Tuning a nanobody against a bacterial outer membrane protein

A tyrosine on an exposed strand sat at the heart of this site, part of an outer membrane beta-barrel domain-containing protein from Bacteroidota. The binder was a 124-residue nanobody.

Target: MKKLVIISILATFTLSGMAQKFSGGLYFSPTFNWMKPDVKQIEKDAMRTSFGFGLEGDFILTDNFVIASGLRFNNMGGSLKYLDTVPKFVTPDSTYKLNPGHVVKYKTQYVGIPIYIKGKTNEIGGIFYFMKAGVVPSFRYSAKGDVTVNSNDDIRDEVRGIYTSFELGGGIEYVLGGNTRVLAEIVYSNGLTDVTKTVLVGKTKTDKVVQNGIMLNVGILF

Starting nanobody: QVQLVESGGGLVQPGGSLRLSCAASGFTGDIKIMAWFRQAPGKEREGVSWLHITENVETYVDSVKDRFTISRHNANNTVYLQMNMLKPEDTAIYYCAATLYEPVKKHDESFYYWGQGTQVTVSS

Structure prediction before any mutation:
Amino acid sequence: MKKLVIISILATFTLSGMAQKFSGGLYFSPTFNWMKPDVKQIEKDAMRTSFGFGLEGDFILTDNFVIASGLRFNNMGGSLKYLDTVPKFVTPDSTYKLNPGHVVKYKTQYVGIPIYIKGKTNEIGGIFYFMKAGVVPSFRYSAKGDVTVNSNDDIRDEVRGIYTSFELGGGIEYVLGGNTRVLAEIVYSNGLTDVTKTVLVGKTKTDKVVQNGIMLNVGILF
Amino acid sequence: QVQLVESGGGLVQPGGSLRLSCAASGFTGDIKIMAWFRQAPGKEREGVSWLHITENVETYVDSVKDRFTISRHNANNTVYLQMNMLKPEDTAIYYCAATLYEPVKKHDESFYYWGQGTQVTVSS
């Protein structure tokens, strides 16, 4: 108990010392997302349109450079067409055998911890223009999917629990007054790691499928 | 007018094989799922395997996967259950079932049409 209290006090003190150069906010995130396979035996079928939201915490390093982090909650996924047999597609209640040409719709939910470097212009007519790049580890908290039409199966055994993406974005911060700004940005997310656990016929390991998306973020920073 | 008729049950030794058939007749709509259920003595009826006709997808419960195969003959309404490596625990009355609607859940309550059943006994 005493060690936890001391750690909490130190964490509070550290954040207080950084608050002089700290900005926070929240945003709404319309998202267009798709899954991209790395093998010919799996095809991207359809993108998924979804929504997310997030909390942004900006640590201001200089007038023009910011480290942006926070928490991001996104509905992700997309559709995959399996061109080879999937001998076992596992759900908690039963196991599917998927024949060639079958489409699975993935409906996954992630919490991400973005780590961006944001480069901003000086204020020009009430607007800061910026670009950002970074990496985002994302942790799955729900995996649903339509293995058959509208089946909404629990597919947790076929989806990995974590993935990491490289992200590149840009946009504006429009000054409303004081430190309050309207955020508008576009972020492209390119998955770096496999998100699926599905094994095709004749294989002993999974094929790589990455999670990609385009996020249109609109929000308020303070 | 709608009828599901099972056949192919019988007595077999452990490790043996049986092939069950289910002939469907009298349906005016397209069958979406044909399925096999079983009921062992003193137990509740449980699902075994489902064939999603339009999507051509096979589903199996864990206790029978890799041993049982559901299939359909080309162009007819006959569904088969090939049962290999039979165990005494597979002893049950096997029922064929069908639905004209794609259910969210594949429990027996989701199937409106049922056959009378065929006995499968696995005994040494």

All structures and binding effects here were model predictions, and experiments might show something different. Residues are numbered sequentially along each chain, without an antibody scheme.

That tyrosine was the target's Tyr96. The nanobody's CDR2 lay alongside it, with Glu58 and framework residue Tyr60 pairing backbones with the target's Lys97 and Thr95. Each mutant was made from the current lead, the best design up to that point.

1. The predicted interaction between the target and the E55Q mutant was essentially unaffected. Like glutamate, glutamine at this CDR2 position rested against the target's Thr148 and Val149 and hydrogen-bonded to the Val149 backbone, so the charge seemed dispensable. The starting design remained the lead.

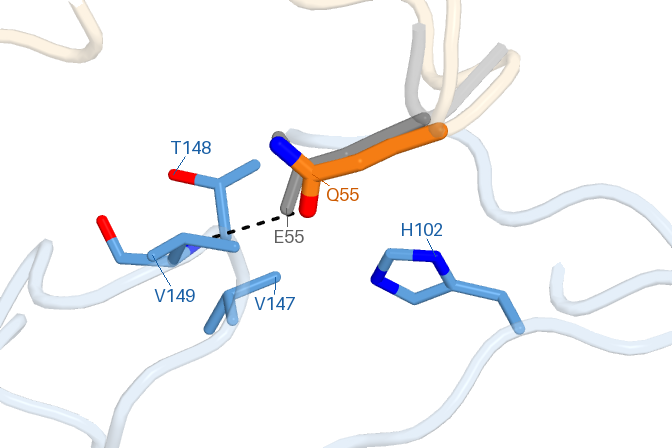
E55Q beside the target's Thr148 and Val149, with the old side chain gray, the new one orange and target residues blue. Each close-up shows one of several predicted models, with close polar atoms joined by dashes; the description keeps to bonds found in a majority of the models.

2. When T59V+V104L was introduced, predicted binding improved, giving a new lead. Val59 in CDR2 leaned on the target's Tyr96 as threonine had, and its nonpolar surface may have suited the ring better. In CDR3, Val104 had grazed the target's Ser151, while leucine found no lasting contact. Neither change could be credited alone.

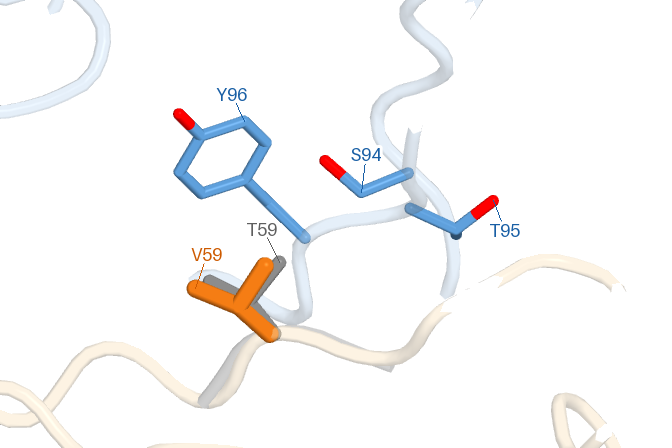
T59V with the target's Ser94, Thr95 and Tyr96.

3. As for V59N+K106R, modelled binding got worse, and the pair was dropped. Asn59 stayed against the target's Tyr96 and added hydrogen bonds to Ser94 and the Thr95 backbone. In CDR3, Arg106 traded lysine's salt bridge with the target's Asp93 for one with Asp153, and hydrogen-bonded to Tyr96. The contacts did not reveal which change hurt.

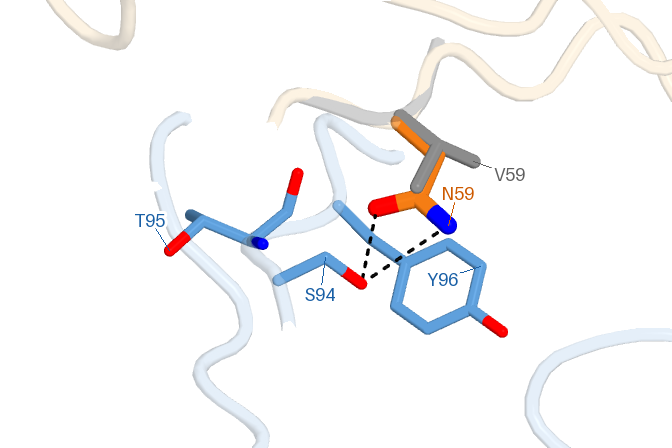
V59N near the target's Ser94, Thr95 and Tyr96.

4. The computed interaction benefited from V59K, which joined the lead. Valine had touched only the target's Tyr96, but lysine lay across Ser94 as well. With no salt bridge in sight, its long hydrocarbon stem was the likely asset.

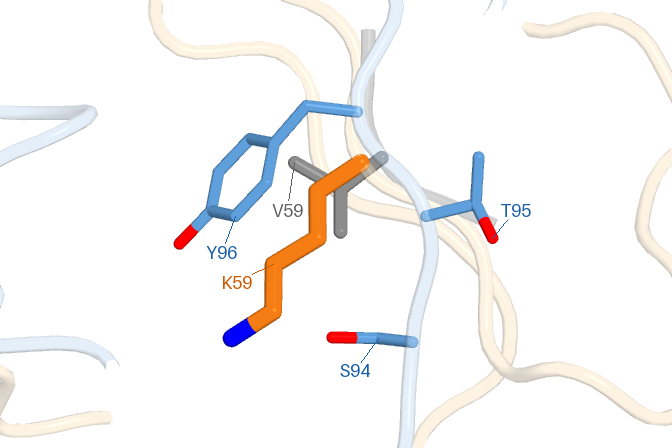
V59K alongside the target's Ser94 and Tyr96.

5. Introducing V57L weakened predicted binding, so valine stayed. Both side chains nestled among the target's Tyr96, Leu98, His102 and Thr148, but the nanobody's Glu55 lost touch with His102 and its Asn56 rearranged its hydrogen bonds. The larger leucine may have nudged CDR2 out of place.

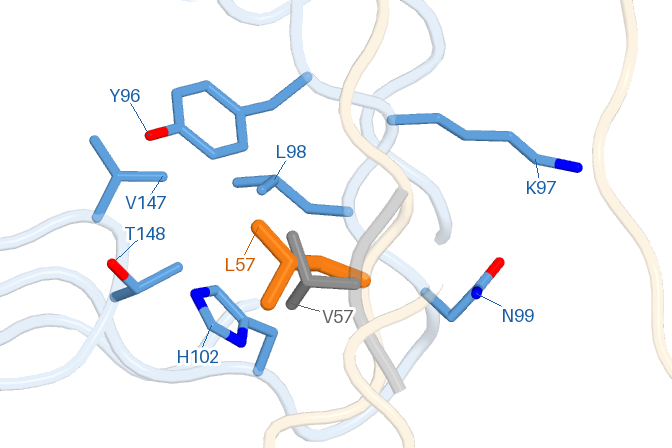
V57L among the target's Tyr96, Leu98, His102 and Thr148.

6. With H52Y, expected binding stayed about where it was, and so did the lead. Either ring at this CDR2 position rested on the target's Thr148, and tyrosine's hydroxyl found no partner on the target.

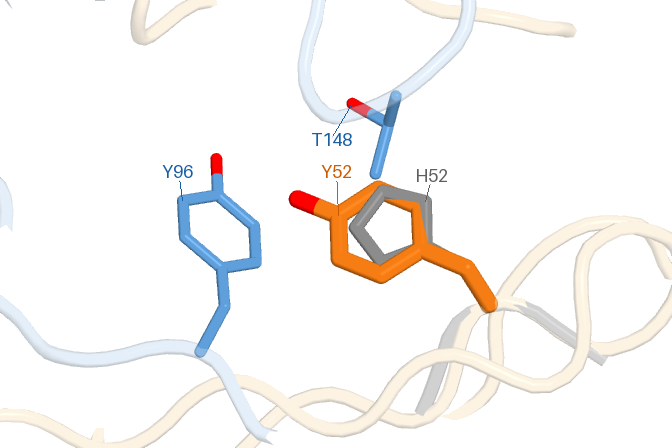
H52Y near the target's Tyr96 and Thr148.

7. The modelled interaction suffered badly with K59T, and lysine was kept. Threonine still met the target's Tyr96 but no longer covered Ser94, probably for lack of reach. A new hydrogen bond from the nanobody's Lys106 to Ser94 did not make up the difference.

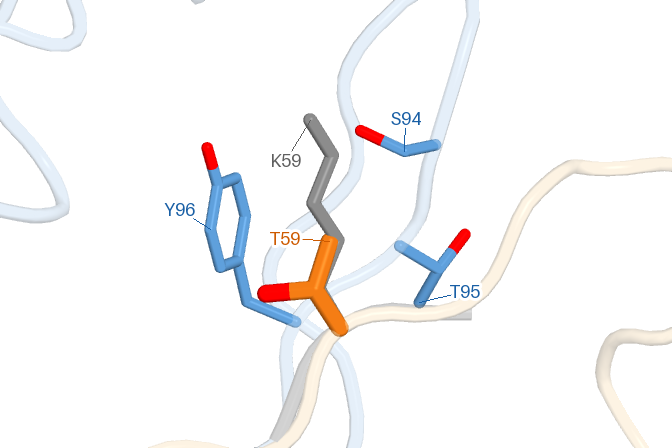
K59T beside the target's Ser94 and Tyr96.

8. When P103G entered CDR3, predicted binding improved, and this mutant became the current lead. Proline's backbone had hydrogen-bonded to the target's Asn150, whereas glycine only brushed Val149. Those contacts did not explain the gain, though removing proline's rigid ring may have let the loop settle.

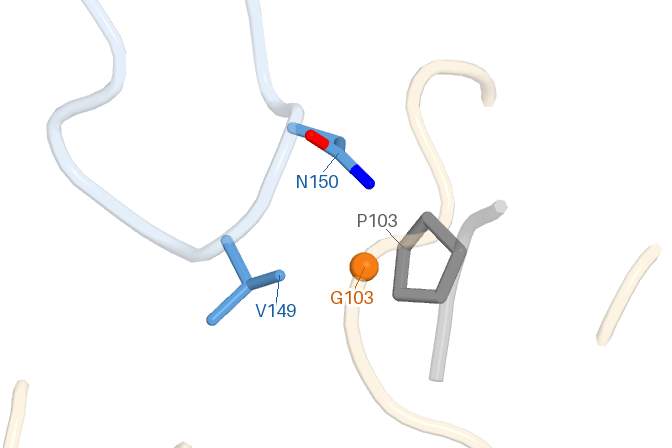
P103G near the target's Val149 and Asn150.

9. For V57I+E58D, computed binding got far worse, and neither change was kept. No reliable bound arrangement emerged, so new contacts could not be read. The pair altered both the valine tucked against the target's Tyr96 and Leu98 and the glutamate salt-bridged to Lys97, leaving the blame unassigned.

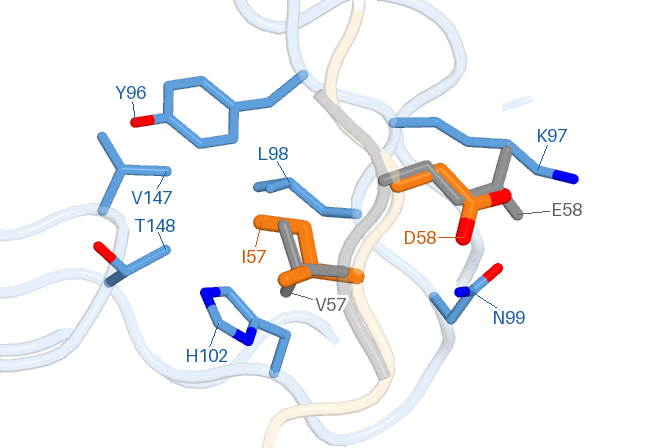
V57I+E58D with the target's Tyr96, Lys97 and Leu98.

10. The predicted interaction suffered heavily in the E58W mutant, which was discarded. Tryptophan preserved the backbone pairing and side-chain contact with the target's Lys97, but could not form glutamate's salt bridge. Bulk was apparently a poor substitute for a complementary charge.

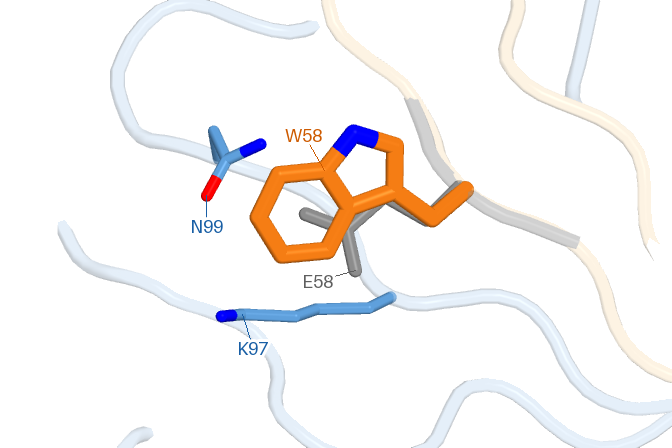
E58W next to the target's Lys97 and Asn99.

11. Introducing V57I alone sharply weakened modelled binding, so the lead stood. Isoleucine kept valine's contacts with the target's Tyr96, Leu98 and His102 but lost Thr148. The nanobody's Asn56 also lost bonding to Asn99, and its Asp62 lost backbone pairing with Asp93. Together with leucine's result, this suggested a pocket with little room to spare.

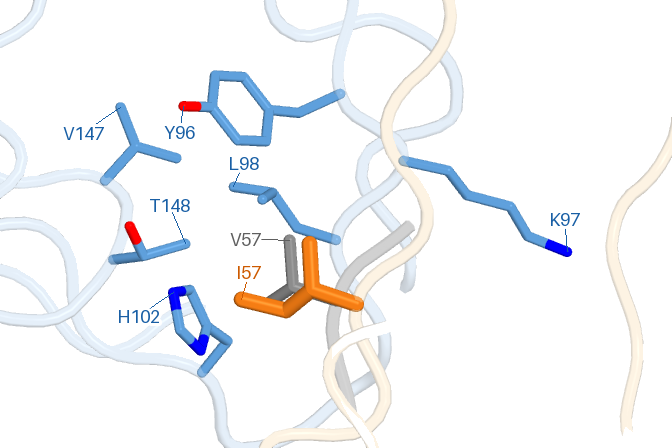
V57I among the target's Tyr96, Leu98, His102 and Thr148.

12. When it came to E58K+L104F, expected binding got much worse, and the mutant was set aside. The model could not place it confidently on the target. Lys58 would have faced the target's Lys97, making repulsion plausible, while Leu104 had held no stable contact to lose. Still, a cost from phenylalanine could not be excluded.

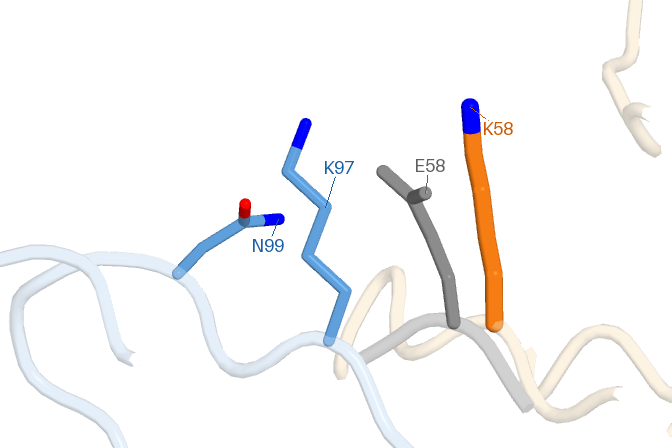
E58K with the target's Lys97 and Asn99.

13. The computed interaction again suffered badly with K59T, now tested alongside Gly103, and lysine stayed. Threonine retained the target's Tyr96 and gave up Ser94, as before. The nanobody's Asn56 and Asp62 also lost hydrogen bonds to Asn99 and Asp93, hinting that the effect spread along the strand.

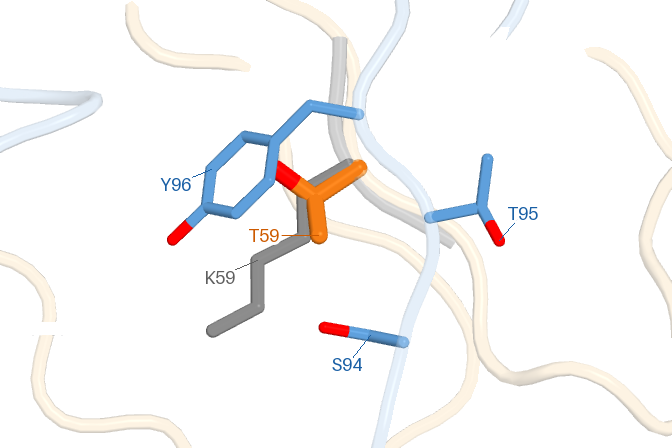
K59T against the target's Ser94, Thr95 and Tyr96.

14. When E55R+G103S was introduced, predicted binding weakened greatly, and the lead was unchanged. Arg55 touched the target's Val149 and hydrogen-bonded to His102 through its own backbone, but lost glutamate's contact with Thr148 and its bond to the Val149 backbone. Ser103 sat more firmly on Val149 than glycine had. Arginine looked the likelier culprit, though this mutant alone could not settle it.

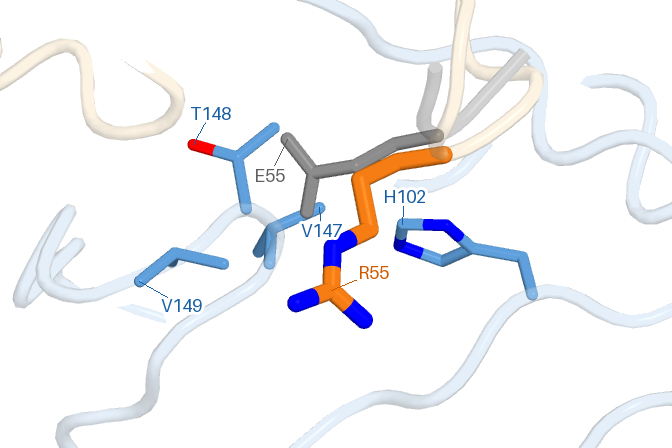
E55R near the target's His102, Thr148 and Val149.

15. With K59N, modelled binding got worse, so lysine remained. Asparagine kept the target's Tyr96 and hydrogen-bonded to Ser94 and the Thr95 backbone, while the nanobody's Asn56 and Asp62 lost bonds to Asn99 and Asp93. Local polar contacts seemed worth less than lysine's broader coverage.

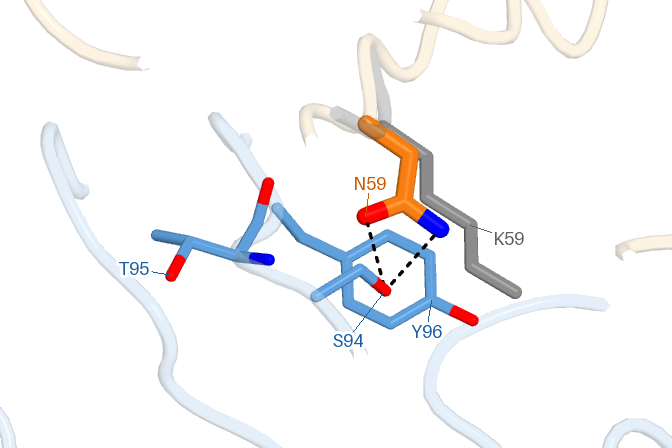
K59N beside the target's Ser94, Thr95 and Tyr96.

16. The predicted interaction benefited from E55Q+G103S, which became the lead. Gln55 kept the target's Thr148 and the bond to the Val149 backbone, adding contact with Val149 and a hydrogen bond from its own backbone to His102. Ser103, where glycine had merely brushed Val149, pressed against it and bonded to its backbone. Only position 55 differed from mutant 14, so glutamine clearly outperformed arginine, but how the two changes shared the gain stayed open.

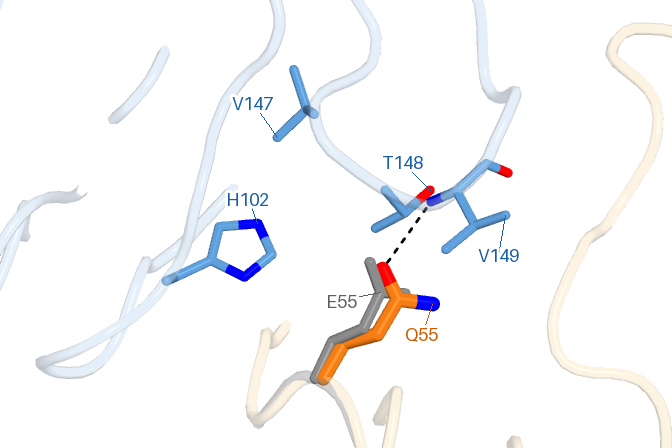
E55Q with the target's His102, Thr148 and Val149.

The best design overall carried E55Q+T59K+P103S+V104L. Its interface was confidently modelled, and its predicted binding was far better than the starting nanobody's.

Final nanobody: QVQLVESGGGLVQPGGSLRLSCAASGFTGDIKIMAWFRQAPGKEREGVSWLHITQNVEKYVDSVKDRFTISRHNANNTVYLQMNMLKPEDTAIYYCAATLYESLKKHDESFYYWGQGTQVTVSS

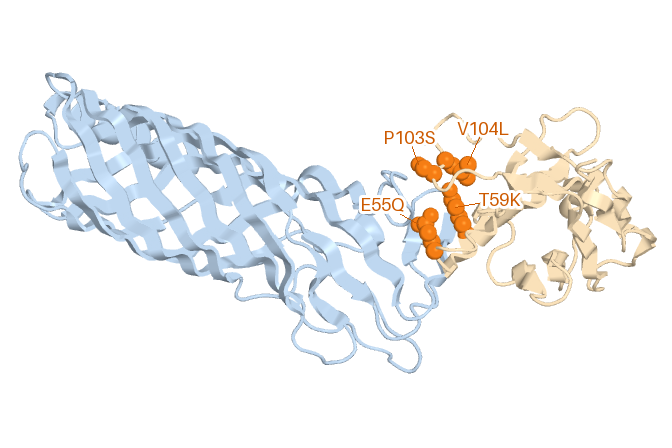
The final complex, with the target pale blue, the nanobody pale orange and side chains that differ from the start as orange spheres.

What did this target want? The predictions favored a binder paired backbone to backbone with the target's Asp93 to Asn99 stretch, through the nanobody's Asn56, Glu58, Tyr60 and Asp62. Three side chains stood out: a compact valine at 57 for the pocket of Tyr96, Leu98, His102 and Thr148, a glutamate at 58 opposite Lys97, and a long lysine at 59 across Ser94 and Tyr96.

Around the target's Thr148 and Val149, the predictions favored glutamine at binder position 55 together with a small serine at 103, and accepted either histidine or tyrosine at 52. They argued against enlarging Val57, giving up the salt bridge at 58, shortening Lys59 to threonine or asparagine, and placing arginine at 55.